The target is an NlpC/P60 family protein from Bacillus.

Target sequence: MKKYEGKPYKYGGNSPKTGFDCSGLMQWGYGTQGIKLPRTAQDQYNKTTRVEKKALQPGDLVFFKGTVAGKSGITHVGMYIGNNKFYSASNSGVGEASLDSTYWSKYIAGYGRIK

Starting antibody Fv, numbered sequentially along each chain: VH: DVQLQESGPSLVKPSQTLSLTCSVTGDSVSNGAWSWIRKFPGNRLEYMGFVNFRGYTRYNPSLKSRISITRDTSKNQYYLDLNSVTTEDTATYYCANDNFDYWGQGTLVTVSA VL: DIVLTQSPATLSVTPGNSVSLSCRASQSVGKFLHWYQQKSHESPRLLIKYASILQSGIPSRFSGSGSGTDFTLSINSVETEDFGMYFCQQDHGPNETFGGGTKLEIK

Predicted complex (target, then binder):
């Protein structure tokens, strides 16, 4: 299914004053589809069904740990958009990133599917 | 404080396997990612690869058929094996953590007949 | 691979003067560009992460700027302890790469 492209990324050619954090972006994006996700990345991890990388489909969540100093557990989440890429809100802004990036590949903790 | 220390032979013959150990204190190799980097004569740095908290590895493509990075969480160590070395593998080898804010002191390995 | 080109290769400076070191990437690395100092017989020392974030314990005379392909490390009022090699490094691509280095030396 191809319906997960790019939705929040035109948010107002205004930069948001507070910005999305990573789990807030997922919550907002899926909220527009009528799907409620928990507020934190860790709870989103706990609430989704585990998925192996080879079974990834667009719309599945990608979870990371170790991306925030001093914080244990899941520290980042994005949405898989196909072609080994995911979409997230990070320090470099809201946008696409590659699962093949050396930086991101260090921190992948697993994948999840919304039921 | 996190400390990393490389150990292993300083001289290896061509065609043999270069094997190094990184001993870590102040953090667990079960967390984060743990890297090997080398510096050639002439000050060129080359990233070699990492092993992370899941045991996942990623290697420099130029080394991928020759390199293996493993860890032993009970000893809090991780390892570099580089097969079939040549004199072009002569370098100072460093271990480092995932943020590269902690590095070992480096160990010079000379490959010579 | 993403090639990082550092210039100049050598920079001679009198202590007290300010300098800027350049790192140019062959393709965009966003903000995933980091700076290191390495003195003779020492391990690399991380100075700047994510183009501009000064690391703990690094003097405030160091700063970084840029994004995408063009990055600058600035040293305001160089001190004698600052002489040595400086490297940039990127981890945006599938293979991490380092620049060739800039040697900062006393004039």

All structures and binding outcomes here are computed predictions, and none has been measured in an experiment.

## Trial 1: VH Arg54Tyr

The mutation VH Arg54Tyr reduces predicted binding relative to the starting design. In CDR-H2, the arginine lies against target Ala109 and hydrogen-bonds to its backbone. The tyrosine variant cannot be placed reliably on the target, so its contacts are unknown, but a rigid ring may be unable to reach the backbone as the long, flexible arginine does.

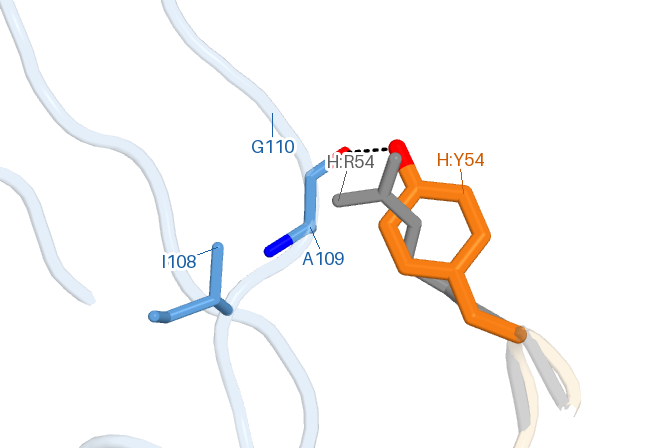
VH Arg54Tyr near target Ile108, Ala109 and Gly110, with the old side chain in gray, the new one in orange and target residues in blue. In every panel, a dashed line is a polar contact in that particular model; only those that persist from model to model count as bonds in the text.

## Trial 2: VL Phe32His

With VL Phe32His, predicted affinity rises, and this variant becomes the current lead. The CDR-L1 phenylalanine rests on target Tyr103 and Trp104, whereas the smaller, more polar histidine keeps only Tyr103. VL Tyr50 also draws back from target Tyr103, and the backbones of VL Pro94 and Asn95 lose their hydrogen bonds to target Thr102. These changes are all losses, so the contacts do not explain the gain.

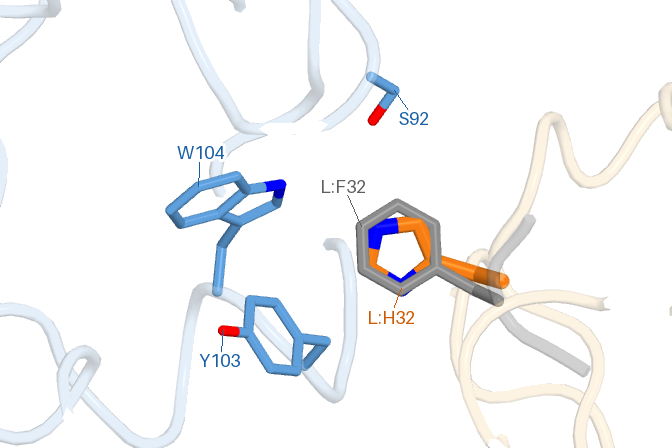
VL Phe32His beside target Ser92, Tyr103 and Trp104.

## Trial 3: VH Asp98Val

VH Asp98Val is predicted to be damaging and is not kept. The CDR-H3 aspartate both touches and hydrogen-bonds to target Tyr107. Valine sits against target Lys106 and Tyr107 and bonds to that lysine through its backbone, but its side chain cannot accept a hydrogen bond.

Nearby, VH Phe53 picks up target Ile108 and VH Asn99 engages target Tyr107, while VH Ala33 and Asn52 let go of target Lys106. The new contacts apparently do not repay those lost.

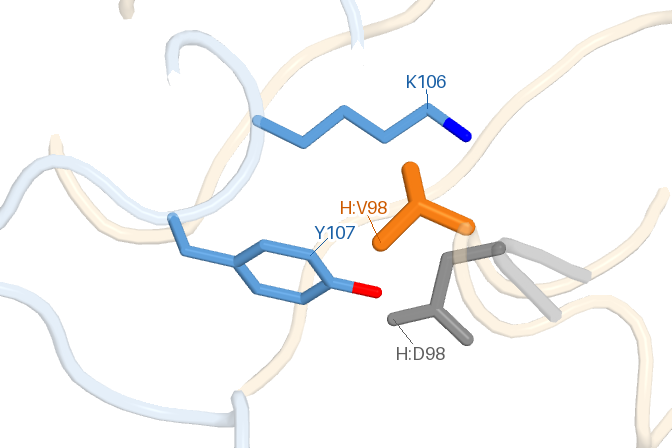
VH Asp98Val with target Lys106 and Tyr107.

## Trial 4: VH Arg54Asn and VL Glu96Ile

Combining VH Arg54Asn with VL Glu96Ile lowers predicted affinity. In the current lead, VH Arg54 bonds to the backbones of target Ile108 and Ala109, but the shorter asparagine reaches only Ile108. In CDR-L3, isoleucine still touches target Thr102 but gives up the glutamate's hydrogen bond to it and the salt bridge with target Lys106.

The hydrogen bond to target Tyr107 also passes from VH Asp98 to VH Asn99, and VH Phe53 and VL Tyr50 gain some packing. Lost polar contacts are a plausible cause, though the effects of the two mutations cannot be separated.

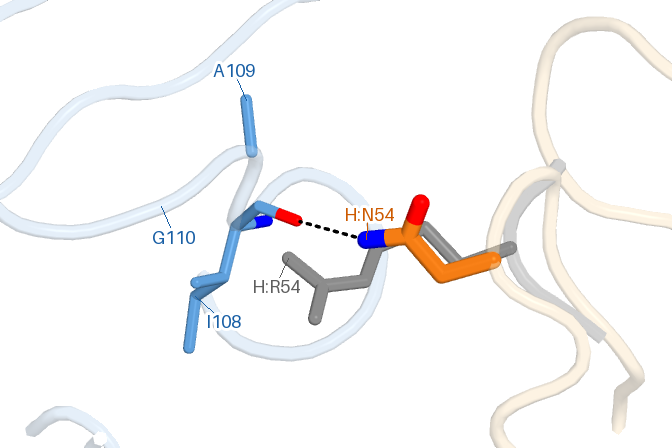
VH Arg54Asn next to target Ile108, Ala109 and Gly110.

## Trial 5: VL Glu96Asn

VL Glu96Asn is inferior to the current lead by the score. No dependable bound structure emerges for it. Asparagine is polar, but it is neutral and shorter than glutamate, which suggests that polarity alone cannot replace a carboxylate reaching both target Thr102 and Lys106.

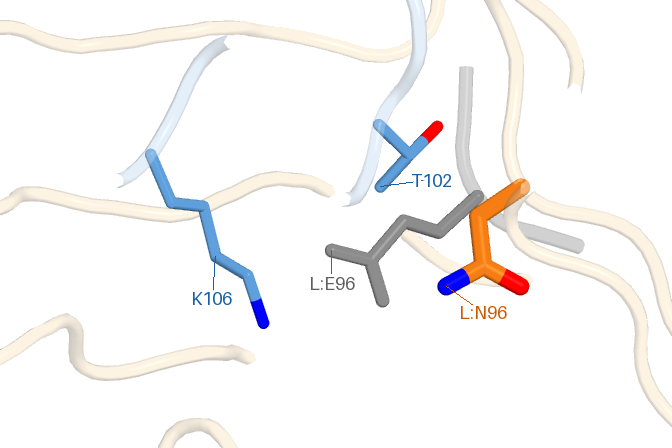
VL Glu96Asn with target Thr102 and Lys106.

## Trial 6: VH Arg58Thr

Predicted affinity falls with VH Arg58Thr. This CDR-H2 arginine donates a hydrogen bond to the backbone of target Asp100. The variant's position on the target is uncertain, but threonine is probably too short to span the same gap, and it also removes the positive charge.

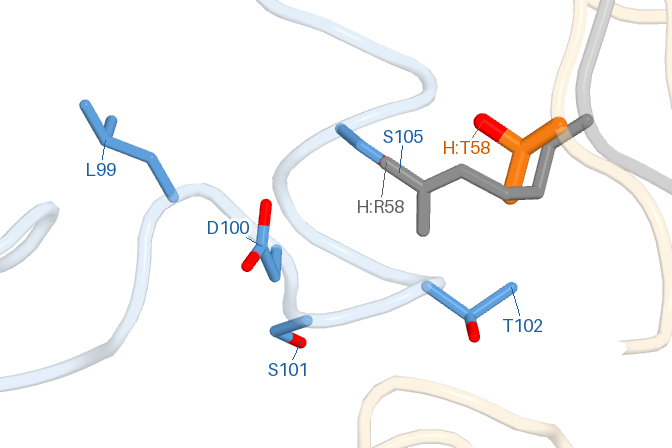
VH Arg58Thr near target Asp100, Ser101, Thr102 and Ser105.

## Trial 7: VL Tyr50Leu and VL Gly93Asp

Together, VL Tyr50Leu and VL Gly93Asp greatly reduce predicted binding. In the current lead, the CDR-L2 tyrosine only grazes target Tyr103, while the CDR-L3 glycine makes a main-chain hydrogen bond with the backbone of target Thr102. The variant yields no trustworthy complex. Glycine permits close approaches and backbone angles that other residues resist, so its loss is a reasonable suspect, although the leucine may contribute too.

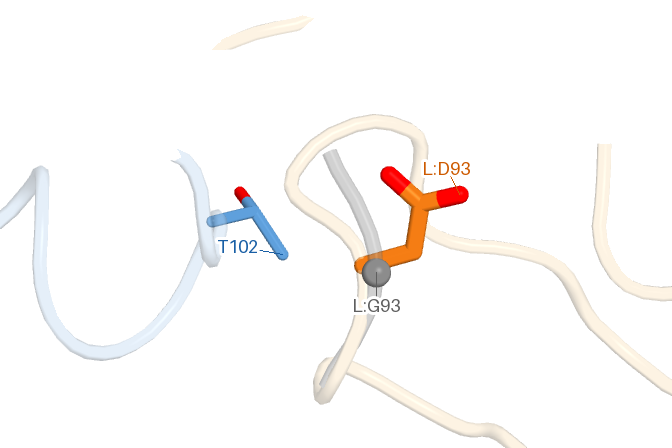
VL Gly93Asp near target Thr102, with the variant laid onto the earlier design's pose.

## Trial 8: VH Asp98Tyr

The VH Asp98Tyr variant is inferior by the score. The new ring stays in contact with target Tyr107 but lacks the aspartate's hydrogen bond, and VL Tyr50 settles back against target Tyr103. As with valine, packing on target Tyr107 seems a poor substitute for a short acidic side chain that can accept a bond from its hydroxyl.

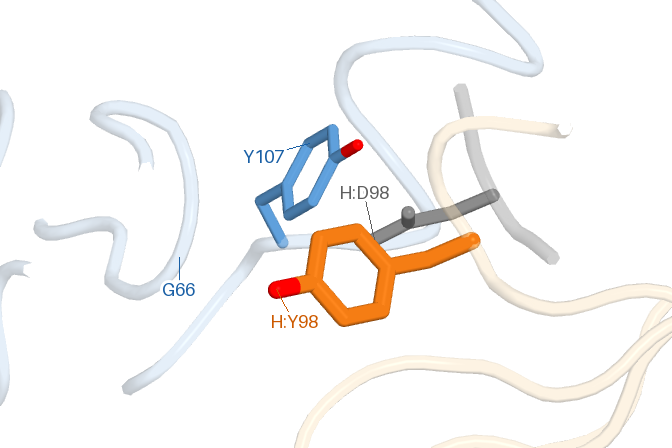
VH Asp98Tyr alongside target Gly66 and Tyr107.

## Trial 9: VH Asn99Lys

VH Asn99Lys improves predicted binding and joins VL Phe32His in the current lead. The CDR-H3 asparagine hardly reaches target Tyr107. Lysine hydrogen-bonds to that tyrosine and to the backbone of target Gly66 in a neighbouring loop. Its length and terminal amine probably let a nearly idle position bridge these parts of the target, with no contact lost elsewhere.

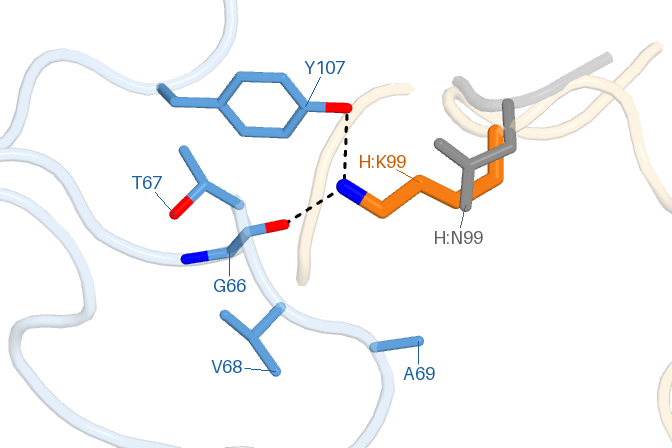
VH Asn99Lys with target Gly66, Thr67, Val68, Ala69 and Tyr107.

## Trial 10: VL Gly93His

Predicted affinity falls sharply with VL Gly93His. The variant cannot be positioned with confidence, so the fate of the backbone bond to target Thr102 is unknown. Here the glycine is changed alone, which strengthens the inference that CDR-L3 needs its small size or conformational freedom to lie along the target.

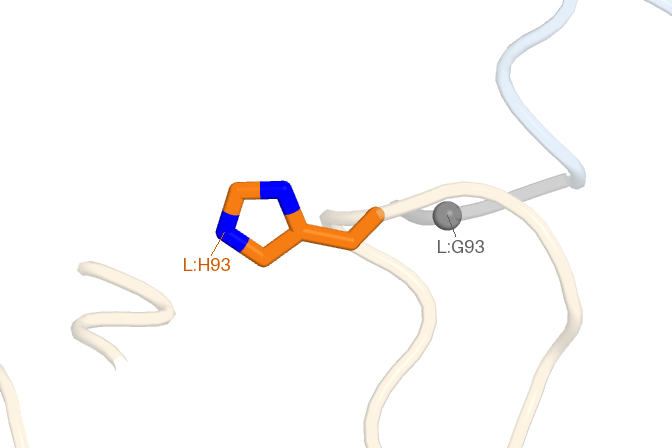
VL Gly93His, with no target residue close enough to be drawn.

## Trial 11: VL Glu96Tyr

VL Glu96Tyr is predicted to be severely damaging. There is no reliable complex to inspect, but tyrosine cannot reproduce the salt bridge to target Lys106, and its bulk may crowd target Thr102. Like the isoleucine and asparagine variants, this one points to a need for negative charge here.

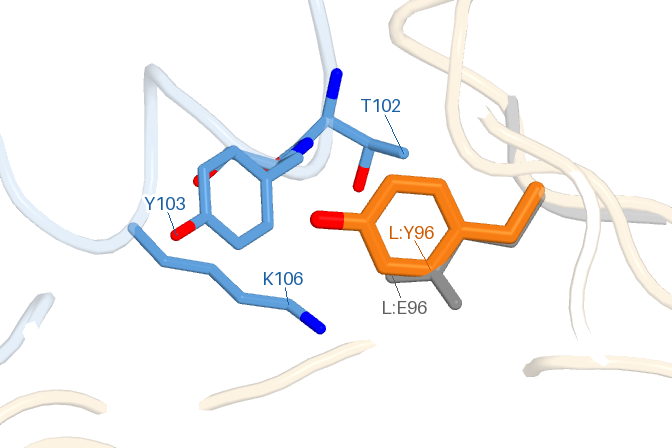
VL Glu96Tyr laid onto the earlier design's pose, near target Thr102, Tyr103 and Lys106.

## Trial 12: VH Ala33Ser and VL Pro94Lys

When VH Ala33Ser and VL Pro94Lys are made together, predicted binding is strongly reduced. Serine in CDR-H1 touches target Lys106 just as alanine does. The CDR-L3 proline only brushes target Asp100 and Thr102, whereas lysine lies against Asp100, and VH Arg54 gains packing on target Ala109.

These contacts do not account for the drop. Proline may hold its loop in shape, or the serine hydroxyl may be costly to bury, and this trial cannot distinguish the two.

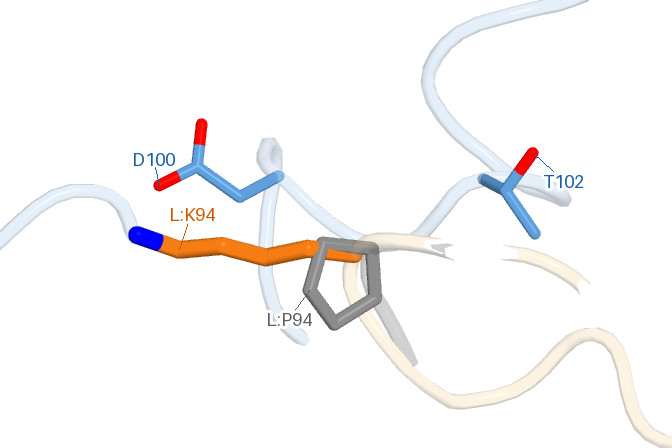
VL Pro94Lys beside target Asp100 and Thr102.

## Trial 13: VH Asn52Arg and VH Arg58Lys

VH Asn52Arg with VH Arg58Lys leaves predicted binding essentially unchanged, and the current lead stays. The asparagine bonds to the backbone of target Lys106, while the new arginine lies along that residue and bonds to the backbones of target Ser105 and Ile108. VH Lys58 preserves the bond to target Asp100.

VH Phe53 gains contact with target Ile108, and VH Arg54 moves its bond from there to target Ala109, coming close to the like charge of target Lys65. The added contacts and this repulsion may roughly cancel.

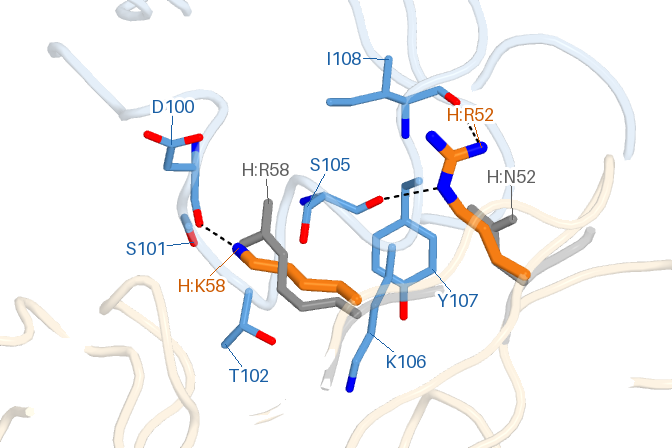
VH Arg58Lys and VH Asn52Arg with target residues including Asp100, Ser105, Lys106 and Ile108.

## Trial 14: VL Asp91Asn

VL Asp91Asn is far inferior to the current lead by the score. Both residues lie against target Tyr103 and use their backbone to bond with target Ser101 and Tyr103. The variant even adds main-chain bonds from VL Asn91 and Gly93 to target Thr102, and from VH Asp98 to target Lys106, although VL Glu96 loses its bond to target Thr102.

That hardly explains so large an effect. Since the side chains are nearly identical in shape, the aspartate's charge may be what matters, perhaps by organizing the loop.

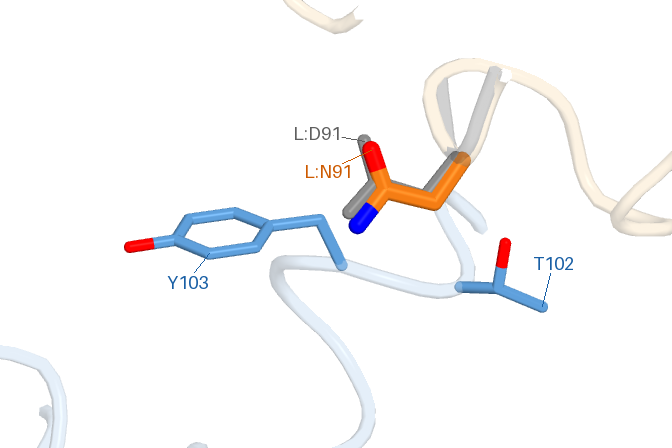
VL Asp91Asn next to target Thr102 and Tyr103.

## Trial 15: VH Lys99Phe

With VH Lys99Phe, predicted affinity falls steeply. Phenylalanine rests on target Ala69 but forfeits the lysine's hydrogen bonds to target Gly66 and Tyr107. Added contact between VH Arg54 and target Ala109 does not compensate. The lysine's value therefore seems to lie in its charged, hydrogen-bonding tip more than in filling space.

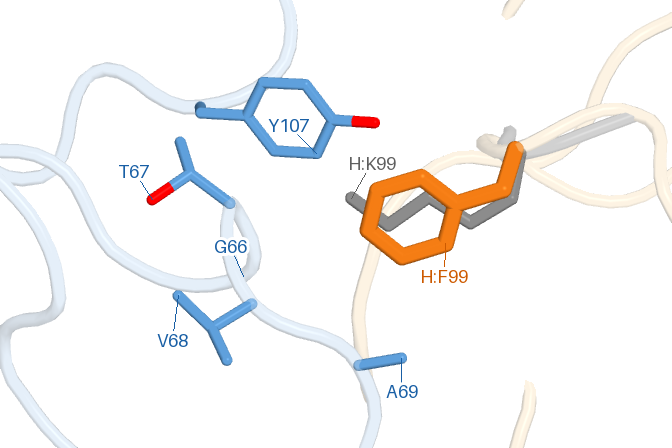
VH Lys99Phe near target Gly66, Thr67, Val68, Ala69 and Tyr107.

## Trial 16: VH Asn52Arg and VH Phe53Ser

The pair VH Asn52Arg and VH Phe53Ser reduces predicted binding. Arginine again lies along target Lys106, trading the asparagine's backbone bond there for one to target Ser105. Serine makes no lasting contact where phenylalanine covers target Lys65, Tyr107 and Ala109. VH Arg54 also loses its bond to target Ile108, while the VH Asp98 backbone gains one to target Lys106.

Because VH Asn52Arg is predicted to be tolerated in trial 13, the missing ring is the likelier cause, though neither mutation is tested alone.

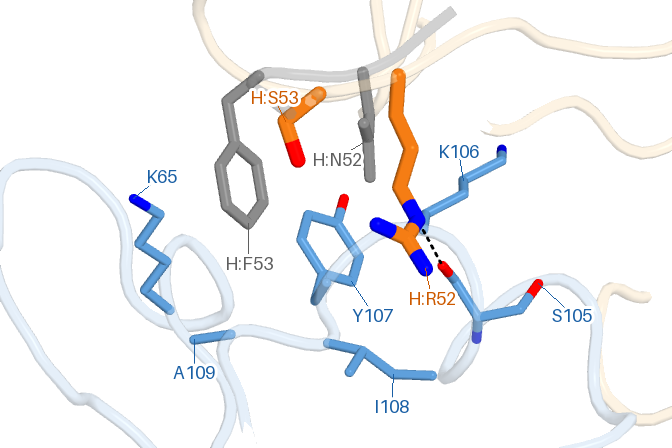
VH Asn52Arg and VH Phe53Ser with target Lys65 and Ser105 through Ala109.

## Trial 17: VH Arg58Lys and VL Tyr50Phe

VH Arg58Lys together with VL Tyr50Phe is predicted to be advantageous, and both enter the current lead. Lysine keeps the arginine's bond to the backbone of target Asp100. VL Tyr50, which by this stage hydrogen-bonds to target Tyr103, gives way to a phenylalanine that packs against it, and VH Arg54 gains contact with target Ala109. Ring packing may suit target Tyr103 better than the hydroxyl bond does, but the gain belongs to the pair.

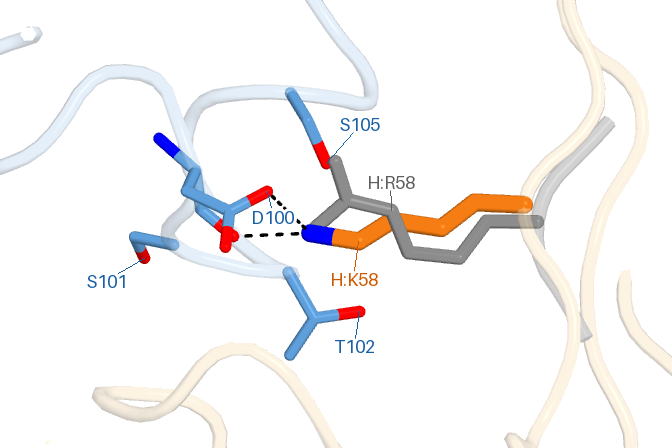
VH Arg58Lys beside target Asp100, Ser101, Thr102 and Ser105.

## The final design

The best design carries VH Arg58Lys, VH Asn99Lys, VL Phe32His and VL Tyr50Phe. Its predicted binding is greatly improved over the start, and its interface is modelled with moderate confidence.

Final sequence: VH: DVQLQESGPSLVKPSQTLSLTCSVTGDSVSNGAWSWIRKFPGNRLEYMGFVNFRGYTKYNPSLKSRISITRDTSKNQYYLDLNSVTTEDTATYYCANDKFDYWGQGTLVTVSA VL: DIVLTQSPATLSVTPGNSVSLSCRASQSVGKHLHWYQQKSHESPRLLIKFASILQSGIPSRFSGSGSGTDFTLSINSVETEDFGMYFCQQDHGPNETFGGGTKLEIK

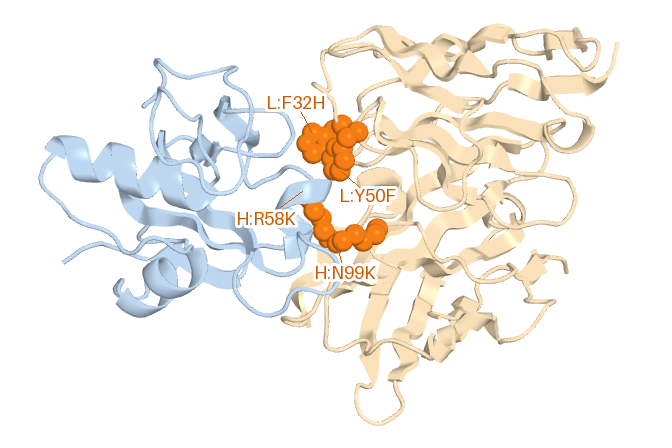
The whole final complex, with the target in pale blue, the binder in pale orange and side chains that differ from the start as orange spheres.

## What this target wants from a binder

The predictions favor a binder that grips the target helix from Thr102 to Tyr107 and offers hydrogen bonds to the exposed backbone around it. Acidic side chains suit the helix, with VL Glu96 engaging target Thr102 and Lys106, and VH Asp98 engaging target Tyr107. VL Asp91 is also strongly preferred over its amide. Long, basic donors suit the surrounding backbone: VH Lys99 at target Gly66, VH Arg54 at target Ile108, and lysine or arginine at VH position 58 for target Asp100.

Rings supply much of the modelled packing, with VH Phe50 on target Ser105 and Lys106, VH Phe53 across target Lys65, Tyr107 and Ala109, and VL His32 and Phe50 against target Tyr103. CDR-L3 meets target Ser101 to Tyr103 largely through its main chain, and the predictions favor keeping VL Gly93 and, less certainly, VL Pro94. They argue against adding a side chain at that glycine, neutralizing the acids, or replacing the long donors with short or aromatic residues, even where the substitute appears to make new contacts.